User: My target is DivK, a bacterial response regulator involved in polar differentiation. Where does my nanobody sit on it?

Target: MAVKILIVEDNELNLDMLSRRLQRKGYEVSSAVDGEKGVIMARDEHPDLILMDLSLPVLDGYGATRQLKSDPKTQSIPIIALTAHAMVGDREKAVAAGCDEYEVKPIDLPRLLEKIERLVKKPAE

Starting nanobody: QLQLVESGGGLVQAGGSMRLSCAASRNIDGYNMGWHRQAPGKQRELVAKIGLIGTVYADSVKGRFTISRDNTKNTVYLQMNSLKVEDTAVYYCAALELGRGRLYWGQGTQVTVSS

Computed backbone of the complex, before any changes:
Amino acid sequence: MAVKILIVEDNELNLDMLSRRLQRKGYEVSSAVDGEKGVIMARDEHPDLILMDLSLPVLDGYGATRQLKSDPKTQSIPIIALTAHAMVGDREKAVAAGCDEYEVKPIDLPRLLEKIERLVKKPAE
Amino acid sequence: QLQLVESGGGLVQAGGSMRLSCAASRNIDGYNMGWHRQAPGKQRELVAKIGLIGTVYADSVKGRFTISRDNTKNTVYLQMNSLKVEDTAVYYCAALELGRGRLYWGQGTQVTVSS
């Protein structure tokens, strides 16, 4: 069964490019173009991991992350924040919202894949 | 099953310090770990949590409490300084399994702060 990744990103070109690269690696990919749709899709489809652009229209990625992490039904879904900013304040905001990992754009695919694999790997019982 | 055992609670005077420990029965990689508390007649509330990229504290404890973890010992700590009577509660260690969503709780340890 393929690992399902939800990408929440408002730039359709970036979304398509990242989606294709992940699909080539064997992931099932769904997408949302704003934070509100991202929250709805996460609740409806229950992906294995979310890539959350923090700068989103309607509901930004910080707000979407807070909503998902406050809901018992979605709070366990790992969230990797995607941001254009490498500043310490941006990392602190992502942590406060509940993000589990953090990645700075432009995306370094090998590094992102390593974080995805770590987060979707289940601990031994 | 993941089992969590809290220790370190007891009676302490206001202004004092106390350190809580939470020993996990298995490796805690892949879990978001935290401390919650429940005062008499109140709902359980988050005190502190620790994940891969940082820590979060409730506003009421910022600057006074510090959460830390030692993955080699499968243990999470809560250092509590400048304790107030309002901090009196049963403190619970919690582990949220990322992905599967299983939420594990310890049995709790009583912290009583006397004035």

Advisor: The modelled site includes target Gln75 and Ser76, the stretch from Val95 to Tyr102, and the C-terminal tail. Numbering is sequential along each chain, with no antibody scheme. All structures and binding effects here are computed rather than measured.

User: Binder Ile53, in CDR2, packs against target Val95 and Cys99 through Tyr102. True or false: I53P would outperform the starting design.

Advisor: False, it is predicted to underperform badly. No reliable pose emerges. Proline probably sacrifices packing and constrains the loop.

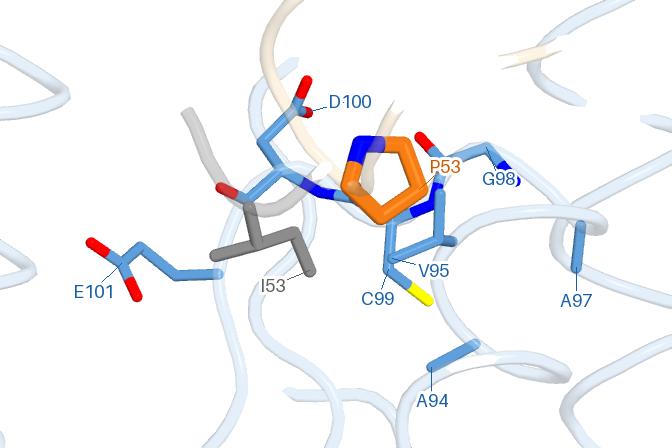
I53P overlaid on the starting pose near target Val95 and Cys99, with the old side chain gray, the new one orange and target residues blue. Each close-up shows one of several predicted models, with close polar atoms joined by dashes; a bond that most other predictions lack is treated as absent in the text.

User: Binder Arg26, in CDR1, grazes target Ala124 and Glu125. Can R26Y out-bind the running best?

Advisor: No, the prediction is a tie, so arginine stays. Tyrosine rests against Glu125, and binder Gly101 gains a backbone hydrogen bond to target Ser76, apparently without net benefit.

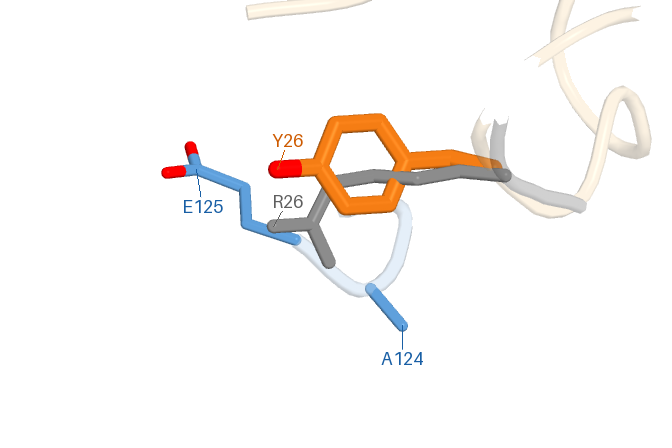
R26Y beside target Ala124 and Glu125.

User: Does I53Y, replacing the isoleucine against target Val95, reduce binding?

Advisor: Yes, predicted binding falls sharply. The candidate has no dependable pose, perhaps because the ring is too bulky there.

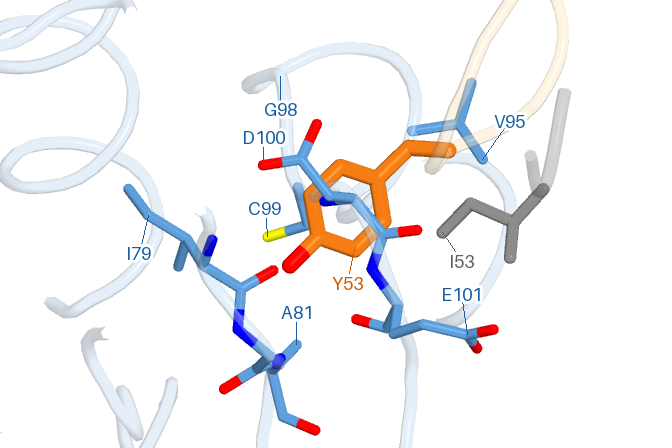
I53Y overlaid on the starting pose near target Ile79, Val95 and Cys99.

User: Binder Gly54, in CDR2, lightly touches target Val95. I'm considering ordering G54D. Does it bind better or worse?

Advisor: Far worse in the prediction, and its placement is uncertain. The turn may need glycine's flexibility or lack room for a charged side chain.

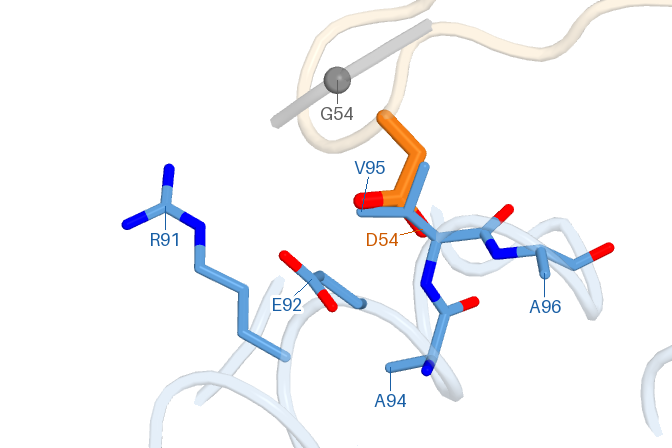
G54D overlaid on the starting pose near target Arg91, Glu92 and Val95.

User: True or false: I53E, at the binder position contacting target Asp100 and Glu101, would outperform the running best.

Advisor: False, it is expected to bind far more weakly. No clear pose results, but a carboxylate would plausibly be repelled by those acidic neighbours.

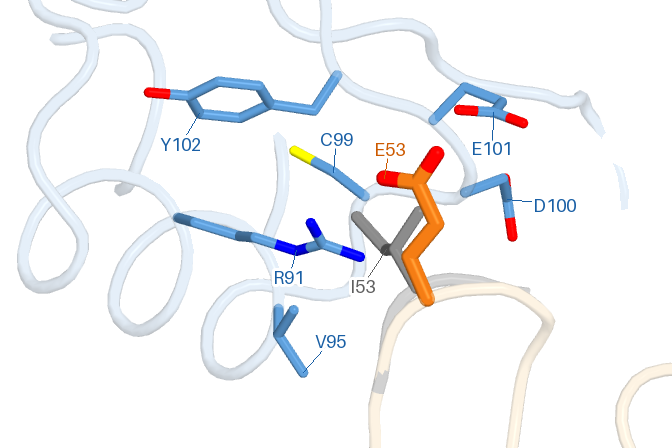
I53E overlaid on the starting pose near target Val95, Asp100 and Glu101.

User: Binder Thr55, in CDR2, brushes target Val95. Can T55A out-bind the running best?

Advisor: Yes, it is predicted to, and it becomes the running best. Alanine also just brushes Val95, so the contacts don't explain the gain.

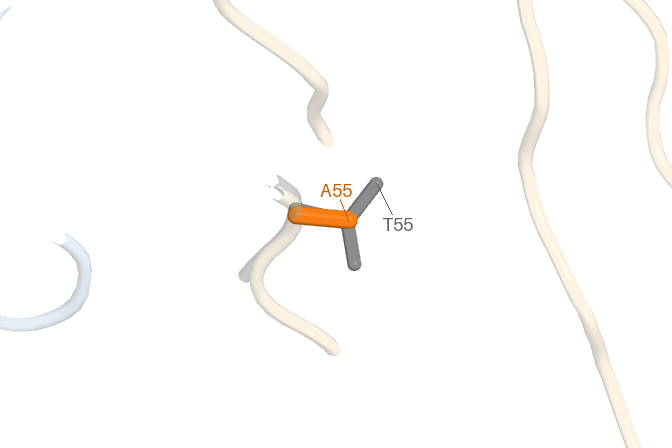
T55A, with no target residue close enough to draw.

User: Binder Asn32, in CDR1, hydrogen-bonds to target Asp100. Does N32Y reduce binding?

Advisor: Yes, computed binding drops steeply, leaving no trustworthy pose. Tyrosine is probably too long to reproduce asparagine's hydrogen bond.

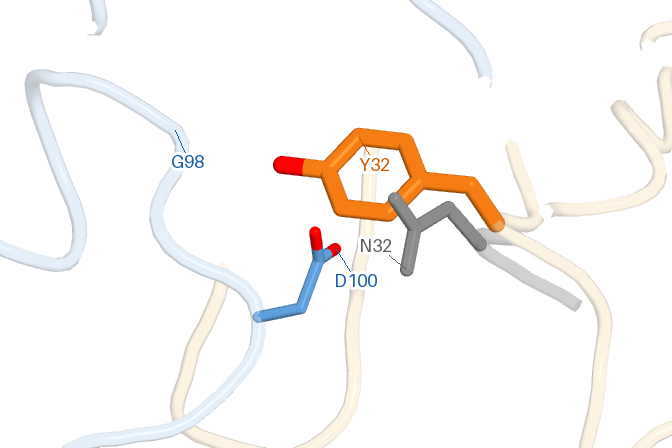
N32Y near target Gly98 and Asp100.

User: Binder Arg102, in CDR3, has no consistent target contact. If I order R102N, should I expect better or worse binding?

Advisor: Better; predicted binding improves, and R102N joins T55A in the running best. Asparagine makes no steady contact either. Binder Leu96 gains packing against target Ser76, while binder Ile53 loses it against target Tyr102, suggesting an indirect effect on how the loops sit.

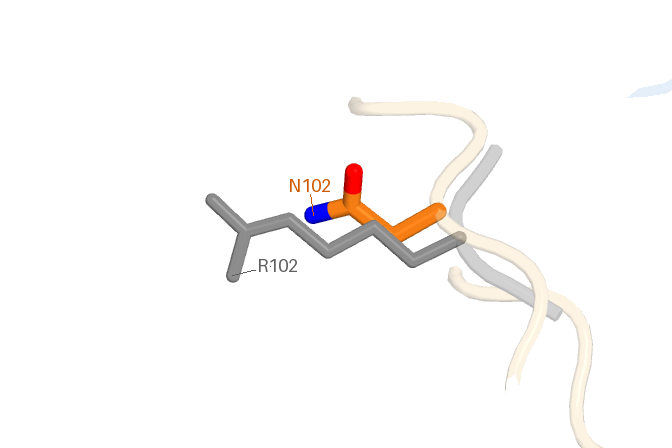
R102N, with no target residue within drawing range.

User: Binder Gly30, in CDR1, also lacks a steady contact. True or false: G30I would outperform the running best.

Advisor: True, according to the prediction, so it is carried forward too. Isoleucine lightly touches target Arg118, Lys121 and Pro123, while binder Leu52 stops packing against target Glu101. Added nonpolar contact may help, though such glancing touches are thin evidence.

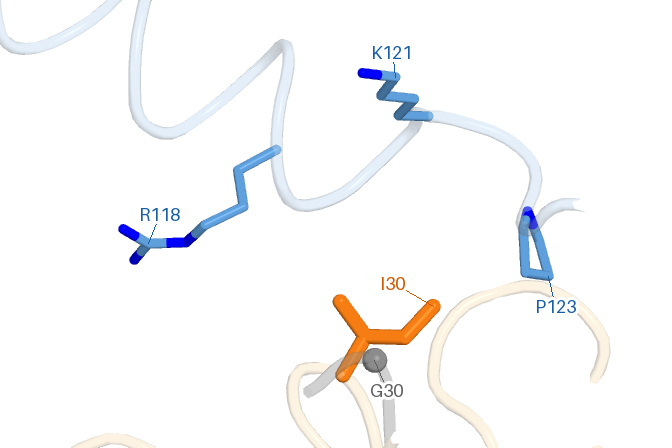
G30I beside target Arg118, Lys121 and Pro123.

User: Binder Ile53 now has a backbone hydrogen bond with target Arg91 and packs against Val95 and Cys99 through Glu101. Does I53R reduce binding?

Advisor: Yes, the predicted loss is large, with no settled pose. Despite the nearby acids, a long, charged side chain seems unable to replace compact hydrophobic packing.

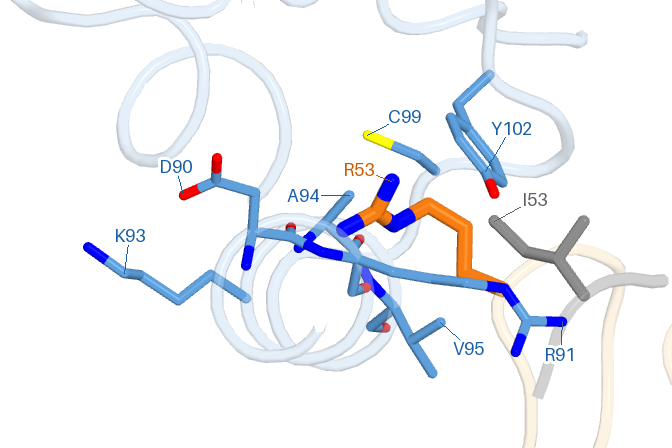
I53R overlaid on the running best's pose near target Arg91, Val95 and Tyr102.

User: Binder Leu98, in CDR3, lies against target Asp100. Can L98Y out-bind the running best?

Advisor: No, it is predicted to fall far short. Its position on the target is unresolved; the larger ring may not fit leucine's space.

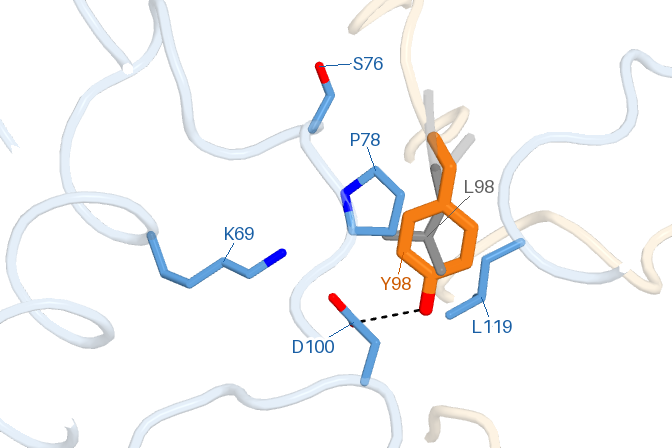
L98Y near target Pro78, Asp100 and Leu119.

User: Binder Gly101, in CDR3, skims target Ser76. I'm weighing an order for G101Y. Better or worse?

Advisor: Much worse, by prediction. Tyrosine packs against target Lys73 and hydrogen-bonds to its backbone, and binder Leu98 gains contact with Ser76. However, binder Gly99 loses a backbone hydrogen bond to Ser76. The loop's original fit probably matters more than the added contacts.

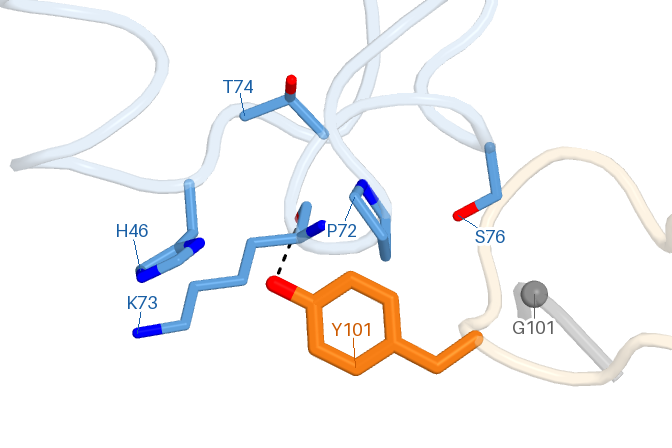
G101Y near target Lys73 and Ser76.

User: Binder Leu96, in CDR3, rests against target Gln75 and Ser76. True or false: L96Q would outperform the running best.

Advisor: False, its modelled binding is far weaker. Glutamine only grazes Gln75, and that same Gly99 hydrogen bond disappears. Leucine's packing may brace CDR3 against this target loop.

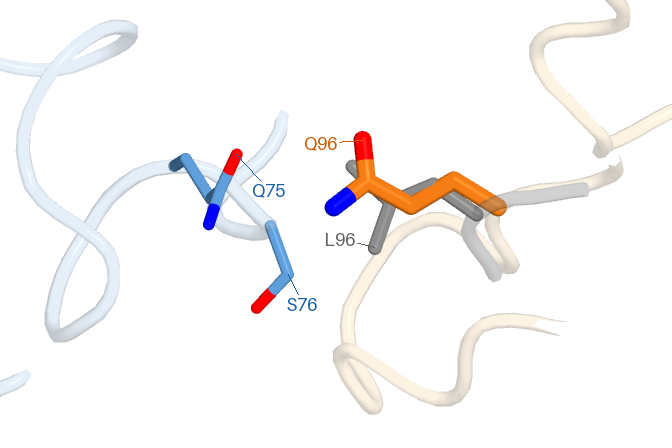
L96Q beside target Gln75 and Ser76.

User: Can N32D, replacing the binder's hydrogen-bond partner for target Asp100, out-bind the running best?

Advisor: No, it falls short in the prediction. Aspartate keeps the size but puts a negative charge beside Asp100, likely trading a hydrogen bond for repulsion.

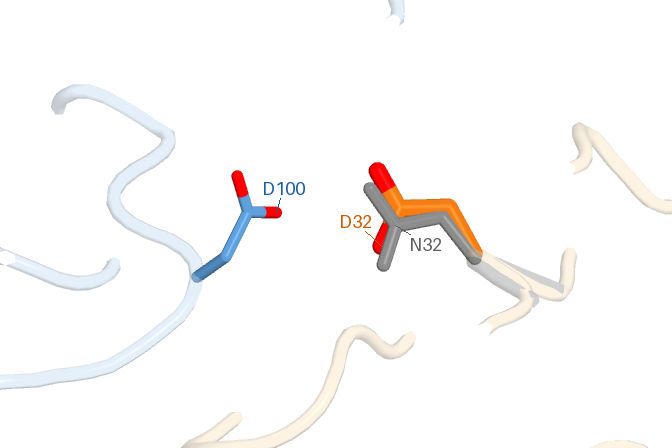
N32D beside target Asp100.

User: Does I53H, replacing the isoleucine packed against target Val95 and Cys99, reduce binding?

Advisor: Yes, expected binding is greatly reduced, and no convincing pose appears. A flat, polar ring presumably matches this surface poorly compared with a branched hydrocarbon.

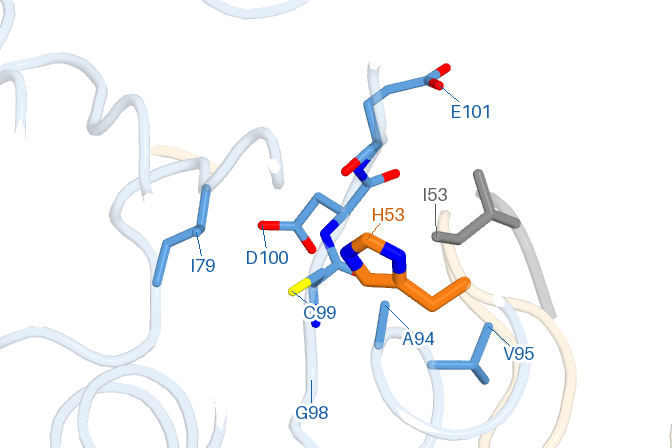
I53H overlaid on the running best's pose near target Val95, Cys99 and Asp100.

User: I'm considering L98I, changing the binder leucine that contacts target Asp100. Does that candidate bind better or worse?

Advisor: Worse; predicted binding drops sharply. Isoleucine packs against target Pro78, Asp100 and Leu119, and binder Arg100 gains contact with target Lys121, so the contacts don't account for the loss. Branching nearer the backbone may strain the loop.

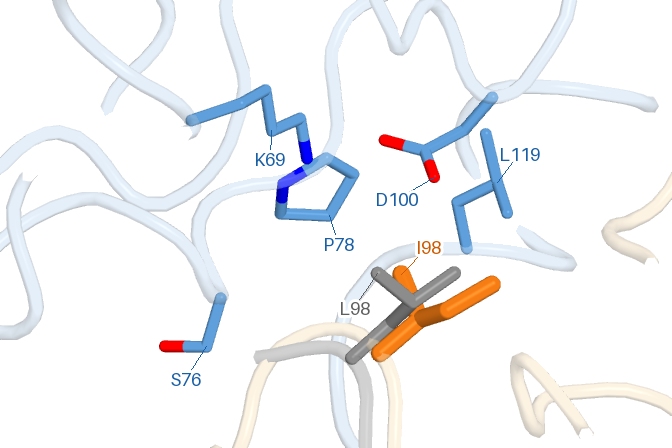
L98I among target Pro78, Asp100 and Leu119.

User: Which candidate is best overall?

Advisor: T55A/R102N/G30I, which is predicted to bind far better than the start and has a confidently modelled interface.

Its sequence: QLQLVESGGGLVQAGGSMRLSCAASRNIDIYNMGWHRQAPGKQRELVAKIGLIGAVYADSVKGRFTISRDNTKNTVYLQMNSLKVEDTAVYYCAALELGRGNLYWGQGTQVTVSS

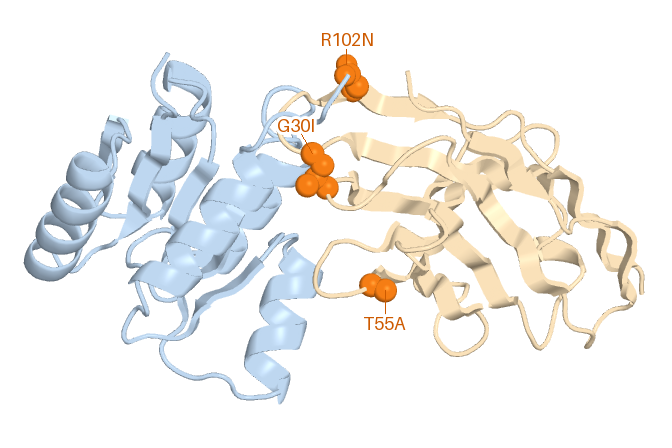
The whole final complex, with the target pale blue, the binder pale orange and the T55A/R102N/G30I side chains as orange spheres.

User: What does this target want from a binder?

Advisor: The predictions favor compact hydrophobic side chains around target Val95, supplied by binder Ile53 and Val56, and a small, neutral hydrogen-bond donor, binder Asn32, facing target Asp100. In CDR3, they favor Leu96 against target Gln75 and Ser76, Leu98 against target Asp100, and a Gly99 backbone placed to hydrogen-bond with target Ser76.

Around that core, they favor binder Ala55, Asn102 and Ile30, although these touch the target little or not at all.

On the binder, they argue against proline, rings or charges at 53, tyrosine or aspartate at 32, glutamine at 96, and tyrosine or even isoleucine at 98. Glycine is preferred over aspartate at 54 and over tyrosine at 101. Extra contacts alone are a poor guide to stronger predicted binding.